Biochemist: The target is a capsular polysaccharide biosynthesis protein from Bacillota.

Target sequence: MSYYNKFNKIYCVSEDGKSKFDEQYPNLSQKTEVFHNITNGKQLDKLSKEDKGFKDSFNGIRILTVARLTKEKGCDILPRIVSKLIYTNNIRWYVIGDGEEREHISKEIEKYKVQDKLILLGLKTNPYPYFNECDIYVQPSRHEGYCITLAEARHFNKPIVTTNFV

Starting minibinder: MTEEERRERDRRMEERLVFVLQYQLVWIEEHGEEGLEALRNPSFVLSKPSQEIQAVANRPDLSPLAREFVRRFRAVVAEFRAARR

Predicted structure:
Amino acid sequence: MSYYNKFNKIYCVSEDGKSKFDEQYPNLSQKTEVFHNITNGKQLDKLSKEDKGFKDSFNGIRILTVARLTKEKGCDILPRIVSKLIYTNNIRWYVIGDGEEREHISKEIEKYKVQDKLILLGLKTNPYPYFNECDIYVQPSRHEGYCITLAEARHFNKPIVTTNFV
Amino acid sequence: MTEEERRERDRRMEERLVFVLQYQLVWIEEHGEEGLEALRNPSFVLSKPSQEIQAVANRPDLSPLAREFVRRFRAVVAEFRAARR
């Protein structure tokens, strides 16, 4: 069984790439789709409606961060931030991603007793329903070059809070 | 970068995020759903919180939580101004 049989969808970066993939794996051609531009607004809108994002029954303010869980991305400071917010009873802050900082962040969440307010969702293959459904997007990075997730938050017309990273 | 410089950067990052996010939450509490919509407006200045916090601080009808936030903010600003002379 080929490596690609494990995926529900396989994205190719060009029409030529899809044609070559389908020629090599004709039994998988129904799963392949060309993804011409990951920052294409129409594709983001389409993906945001393919699934429901948040599955909990929360009526307050949803804050979203999407990042690898590395020190560069700064999610390790979030548990202490949430512990200092005055109005945390009416918010939930959701973090999509995984990485080497996950266990440290989980322990900090427990230490500051913010388990009901700061929620690690793990990896999502399609984060765009969450971008569409959140109320505020936060990027806590210590360092960024070009930050695609900020561009995505702006596409969904979300309020943005970010660090002054260089 | 030294470890001291890294710790100071992290402290400034935390203070900024707490401050700006707390400001947005207070703004939404004071203005409800219309407040959330205003935060989506690209012309609304989110990255210059001292001007916007001063506008909030001068309102006569602050909620109890907004008053506590303004008290905390003024203490932070006073510390910052004393350090800068």

Structural biologist: All the structures and binding outcomes here are computed predictions, not measurements.

Biochemist: What does L21M do in the binder's first helix?

Structural biologist: Predicted affinity is about unchanged, so the starting design remains the parent. Methionine keeps leucine's contacts with target Ile63 and Trp93, trading Leu85 for Val138 and Val161 as the binder shifts. This hydrophobic patch seems to accept either side chain.

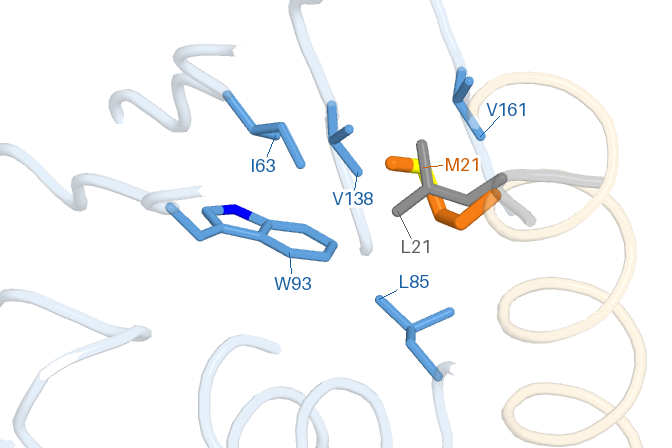
L21M, with the old side chain in gray, the new in orange, and target Ile63, Leu85, Trp93, Val138 and Val161 in blue. In every panel, a dashed line is a polar contact in that particular model; the text goes by what most predictions agree on, which may be fewer bonds.

Biochemist: And Q51G, in the second strand?

Structural biologist: Predicted affinity rises sharply, and this design becomes the parent. Neither glutamine nor glycine touches the target consistently, so the contacts don't explain the gain. The binder repositions, and glycine may allow a backbone shape that seats the strands better.

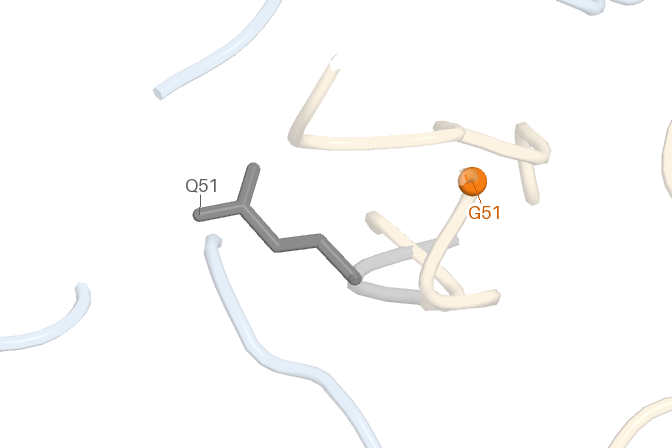
Q51G, with no target residue near enough to draw.

Biochemist: With Gly51 in place, what about F44H in the first strand?

Structural biologist: It comes out far behind in the prediction. The backbone of binder Phe44 hydrogen-bonds to those of target Ile160 and Thr162, as neighboring strands do in a sheet. With histidine, the binder moves and that pairing disappears. The more polar ring may suit this strand poorly.

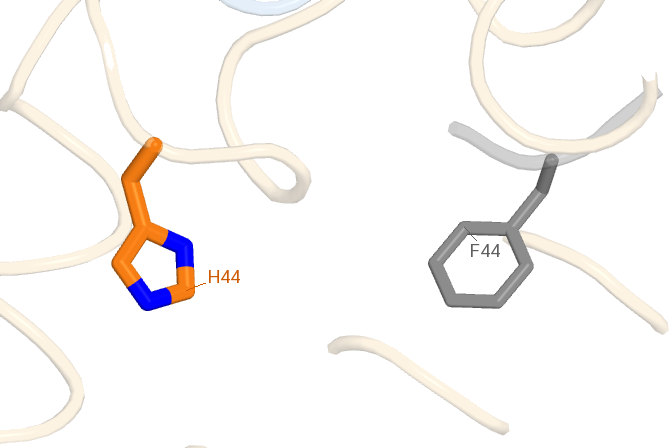
F44H, with the old binder overlaid on the new pose and no target residue nearby.

Biochemist: How does S43G/F44H fare?

Structural biologist: It is expected to be a much weaker binder than the parent. Binder position 43 loses its contact with target Ile160, while His44 gives up the strand pairing and only grazes target Pro159. Histidine alone already does badly, so glycine's share is unclear.

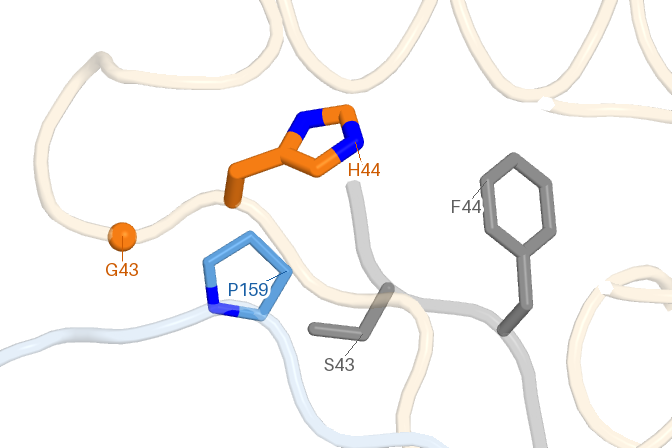
S43G/F44H beside target Pro159.

Biochemist: Then what does S43G do alone?

Structural biologist: Its predicted effect is negative too. Binder Ser43 rests against target Ile160, which glycine hardly reaches. Removing the side chain probably costs packing, and may loosen a strand that needs to stay extended.

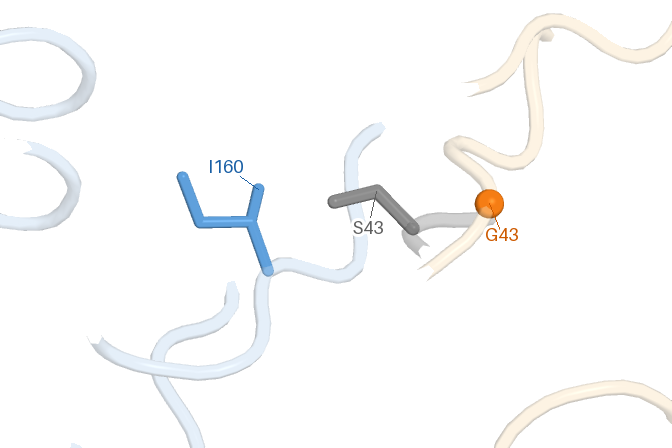
S43G beside target Ile160.

Biochemist: What about E29R/F44H?

Structural biologist: Predicted affinity falls. In the binder's first helix, Arg29 reaches target Tyr87, whereas the parent's glutamate has no lasting contact. But His44 again lacks the backbone pairing, merely brushing target Arg154 and Ile160. The added helix contact apparently cannot make up for that.

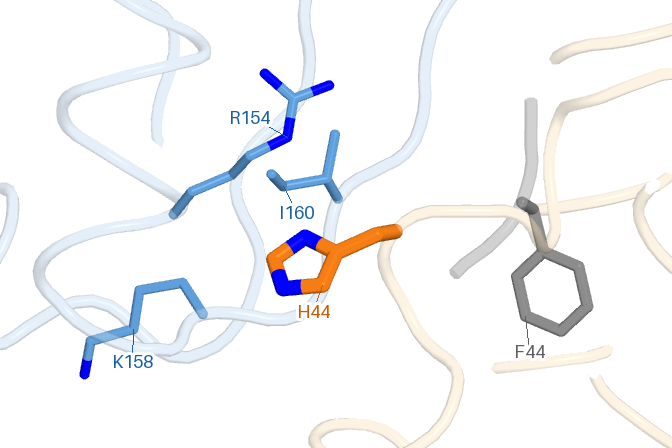
F44H from E29R/F44H, with target Arg154, Lys158 and Ile160.

Biochemist: What happens with Q22K/V56E, in the first helix and second strand?

Structural biologist: The pair is predicted to diminish binding. Binder Lys22 still touches target Leu85 but loses glutamine's packing against Ile86 and its hydrogen bond to that residue's backbone. Binder Glu56 loses valine's contacts with target Lys9 and Tyr11. Either mutation could be responsible.

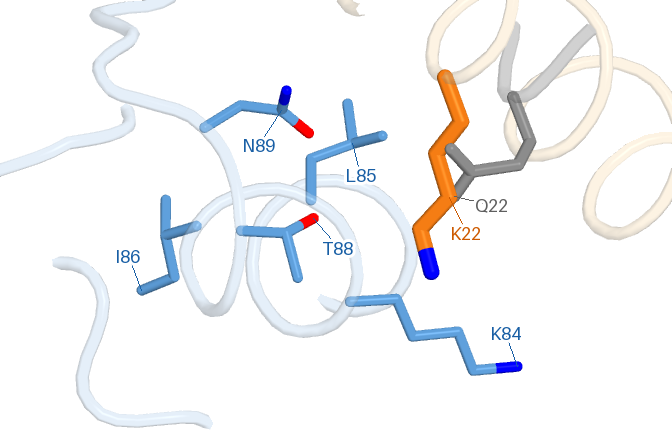
Q22K with target Lys84, Leu85, Ile86, Thr88 and Asn89.

Biochemist: And F44V/R67M, in the first strand and third helix?

Structural biologist: That design comes out ahead in the prediction and becomes the parent. Binder Val44 keeps the backbone bonds to target Ile160 and Thr162, and Met67 lies against target Tyr3 as arginine did. Binder Lys48 also gains packing against target Arg142. Valine's branched side chain favors strands, and methionine suits an aromatic neighbor, but neither mutation appears alone, so the credit belongs to the pair.

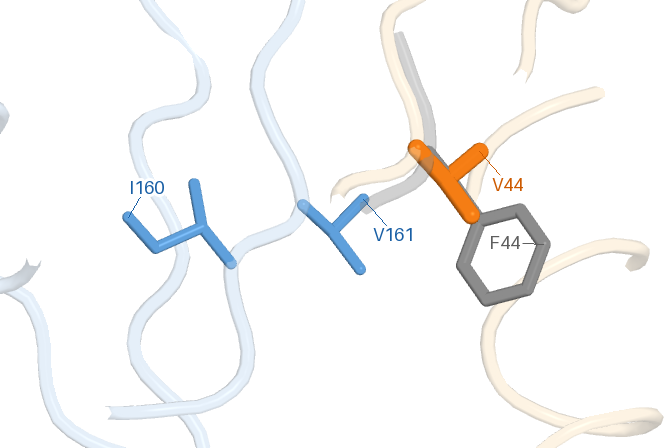
F44V with target Ile160 and Val161.

Biochemist: On that parent, what does A57D do in the second strand?

Structural biologist: Predicted affinity drops. Binder Ala57 nestles against target Phe7 and Ile10 and pairs with the backbone of Lys9 and Tyr11. Aspartate exchanges all this for a salt bridge to target Arg154, and neighboring binder Val56 loses its packing too. The salt bridge seems a poor substitute for a well-seated strand.

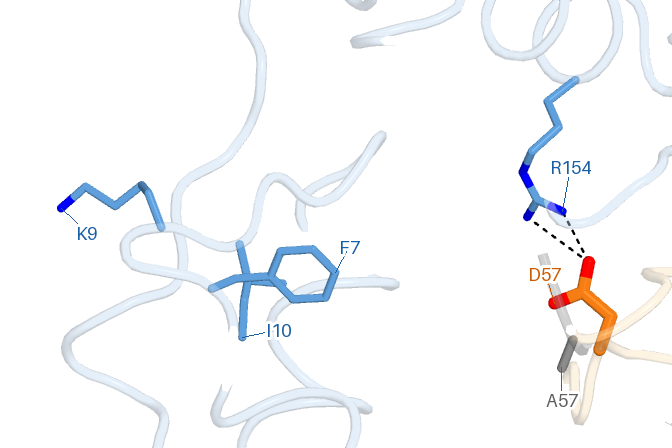
A57D with target Phe7, Lys9, Ile10 and Arg154.

Biochemist: How about V20S/V44H?

Structural biologist: The predicted effect is strongly negative. In the binder's first helix, Val20 sits against target Val161, which the smaller, polar serine scarcely meets. His44 loses the strand pairing as the binder shifts. The mutations disturb the same target strand, so their costs may compound.

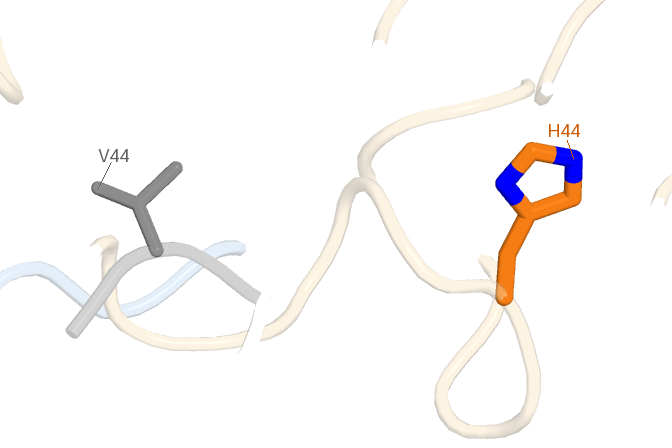
V44H from V20S/V44H, with no target residue close enough to show.

Biochemist: What of D10Q/L39F, in the first and second helices?

Structural biologist: It is expected to be a weaker binder. The salt bridge from binder Asp10 to target Arg142 becomes a neutral glutamine's hydrogen bond, while Phe39 touches target Pro159 as leucine did. Binder Glu14 also loses its salt bridge to target Lys84. Reduced charge pairing is a plausible cause, though the bulkier ring could contribute.

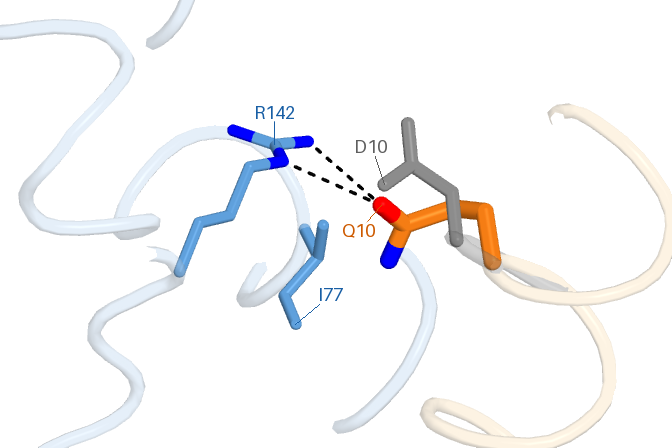
D10Q with target Ile77 and Arg142.

Biochemist: And V44H by itself?

Structural biologist: It comes out behind in the prediction. This time histidine keeps the backbone bonds to target Ile160 and Thr162 and even touches Val161, so broken pairing cannot be the whole story. The binder still shifts, separating its Leu25 from target Ile61 and its Val56 from target Lys9 and Tyr11. Every His44 design moves, suggesting that histidine fits poorly with the interface as a whole.

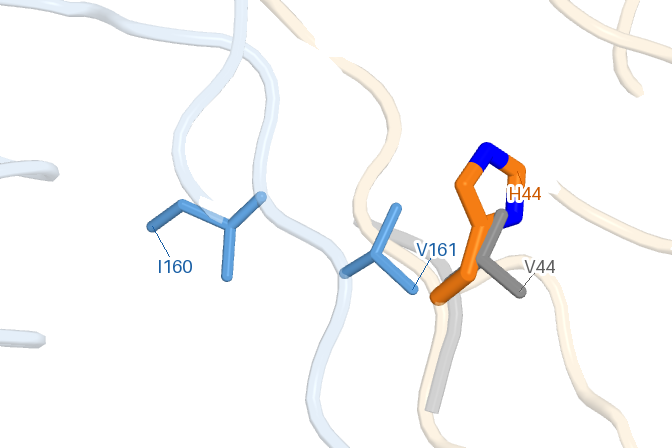
V44H with target Ile160 and Val161.

Biochemist: What does L62I do, in the loop before the third helix?

Structural biologist: The predicted effect is roughly neutral, and the parent stays. Leucine touches target Tyr3 and Phe7, while isoleucine retains only Phe7. A similar hydrophobic side chain appears sufficient here.

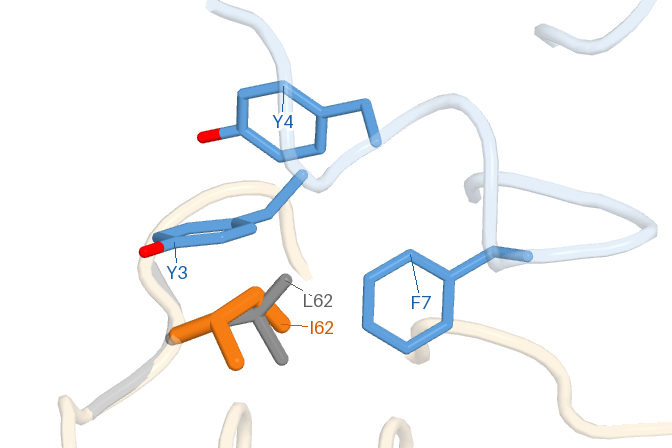
L62I with target Tyr3, Tyr4 and Phe7.

Biochemist: How does K48P/Q54E turn out?

Structural biologist: Predicted affinity falls steeply. Lys48, in the loop between the binder's strands, lies against target Arg142 and hydrogen-bonds to its backbone. Proline only skims target Asn8, Thr162 and Asn164. In the second strand, Glu54 loses glutamine's contact with target Asn8, and binder Val44 also lets go of target Thr162. Proline's rigidity may distort the loop, but its effect can't be separated from glutamate's.

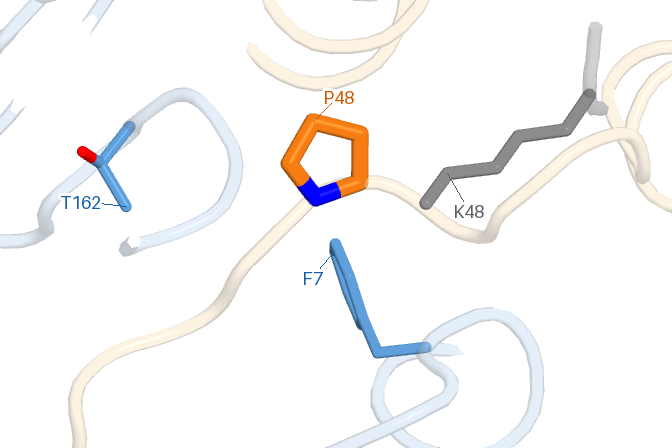
K48P with target Phe7 and Thr162.

Biochemist: And S47Q, in the first strand?

Structural biologist: It is predicted to diminish binding. Serine has no stable target contact, and glutamine gains one with target Asn164. However, the binder moves, its Ser43 leaves target Ile160, and its Val44 loses the backbone bonds to target Ile160 and Thr162. The longer side chain seems to win its contact at the expense of strand pairing.

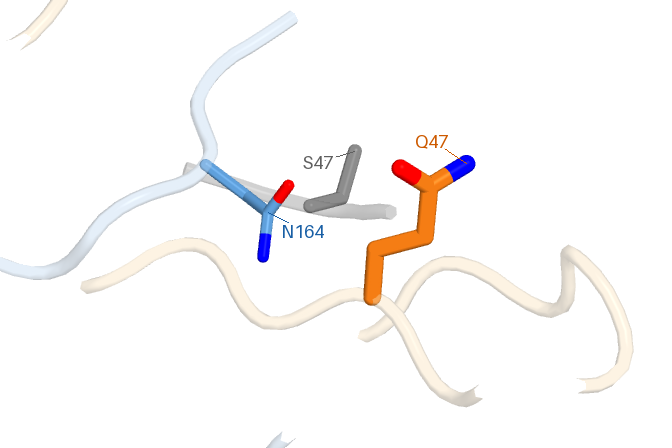
S47Q beside target Asn164.

Biochemist: Which design is best overall?

Structural biologist: Q51G/F44V/R67M, which has a confidently predicted interface and is expected to be a much stronger binder than the starting design.

Final sequence: MTEEERRERDRRMEERLVFVLQYQLVWIEEHGEEGLEALRNPSVVLSKPSGEIQAVANRPDLSPLAMEFVRRFRAVVAEFRAARR

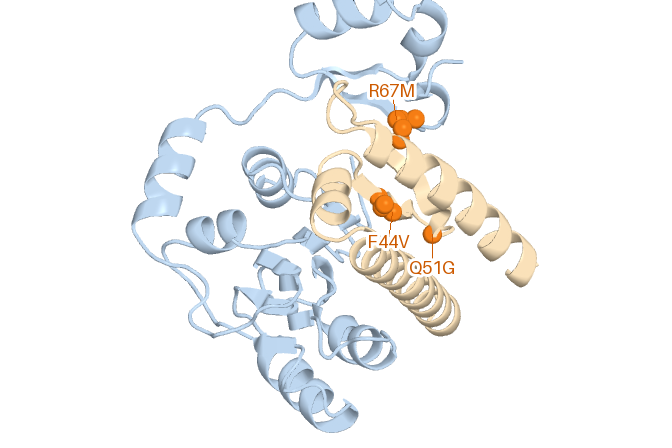
The final complex, with the target in pale blue, the binder in pale orange and Q51G/F44V/R67M marked by orange spheres.

Biochemist: So what does this target want from a binder?

Structural biologist: The predictions favor strands that pair with the target's backbone: binder Val44 and Leu46 along target Ile160 to Thr162, and binder Ala55 and Ala57 along target Asn8 to Tyr11. Around that pairing, they prefer serine at binder positions 43 and 47 and small, nonpolar alanine at 57. Glycine at 51 brings the largest predicted gain despite having no lasting target contact, and valine at 44 is favored together with methionine at 67.

On the binder's first helix, hydrophobic Val20, Leu21 and Leu25 cover target Val161, Trp93 and Ile61, while acidic Asp10 and Glu14 meet target Arg142, Arg80 and Lys84. Methionine is tolerated at binder position 21, as is isoleucine at loop position 62. Binder Asp10, Val20, Gln22, Leu39, Lys48, Gln54 and Val56 look worth keeping, though that evidence comes from paired mutations.

In the binder, the predictions argue against histidine at 44, glycine at 43, aspartate at 57 and glutamine at 47, and more broadly against gaining a side-chain contact at the cost of backbone pairing.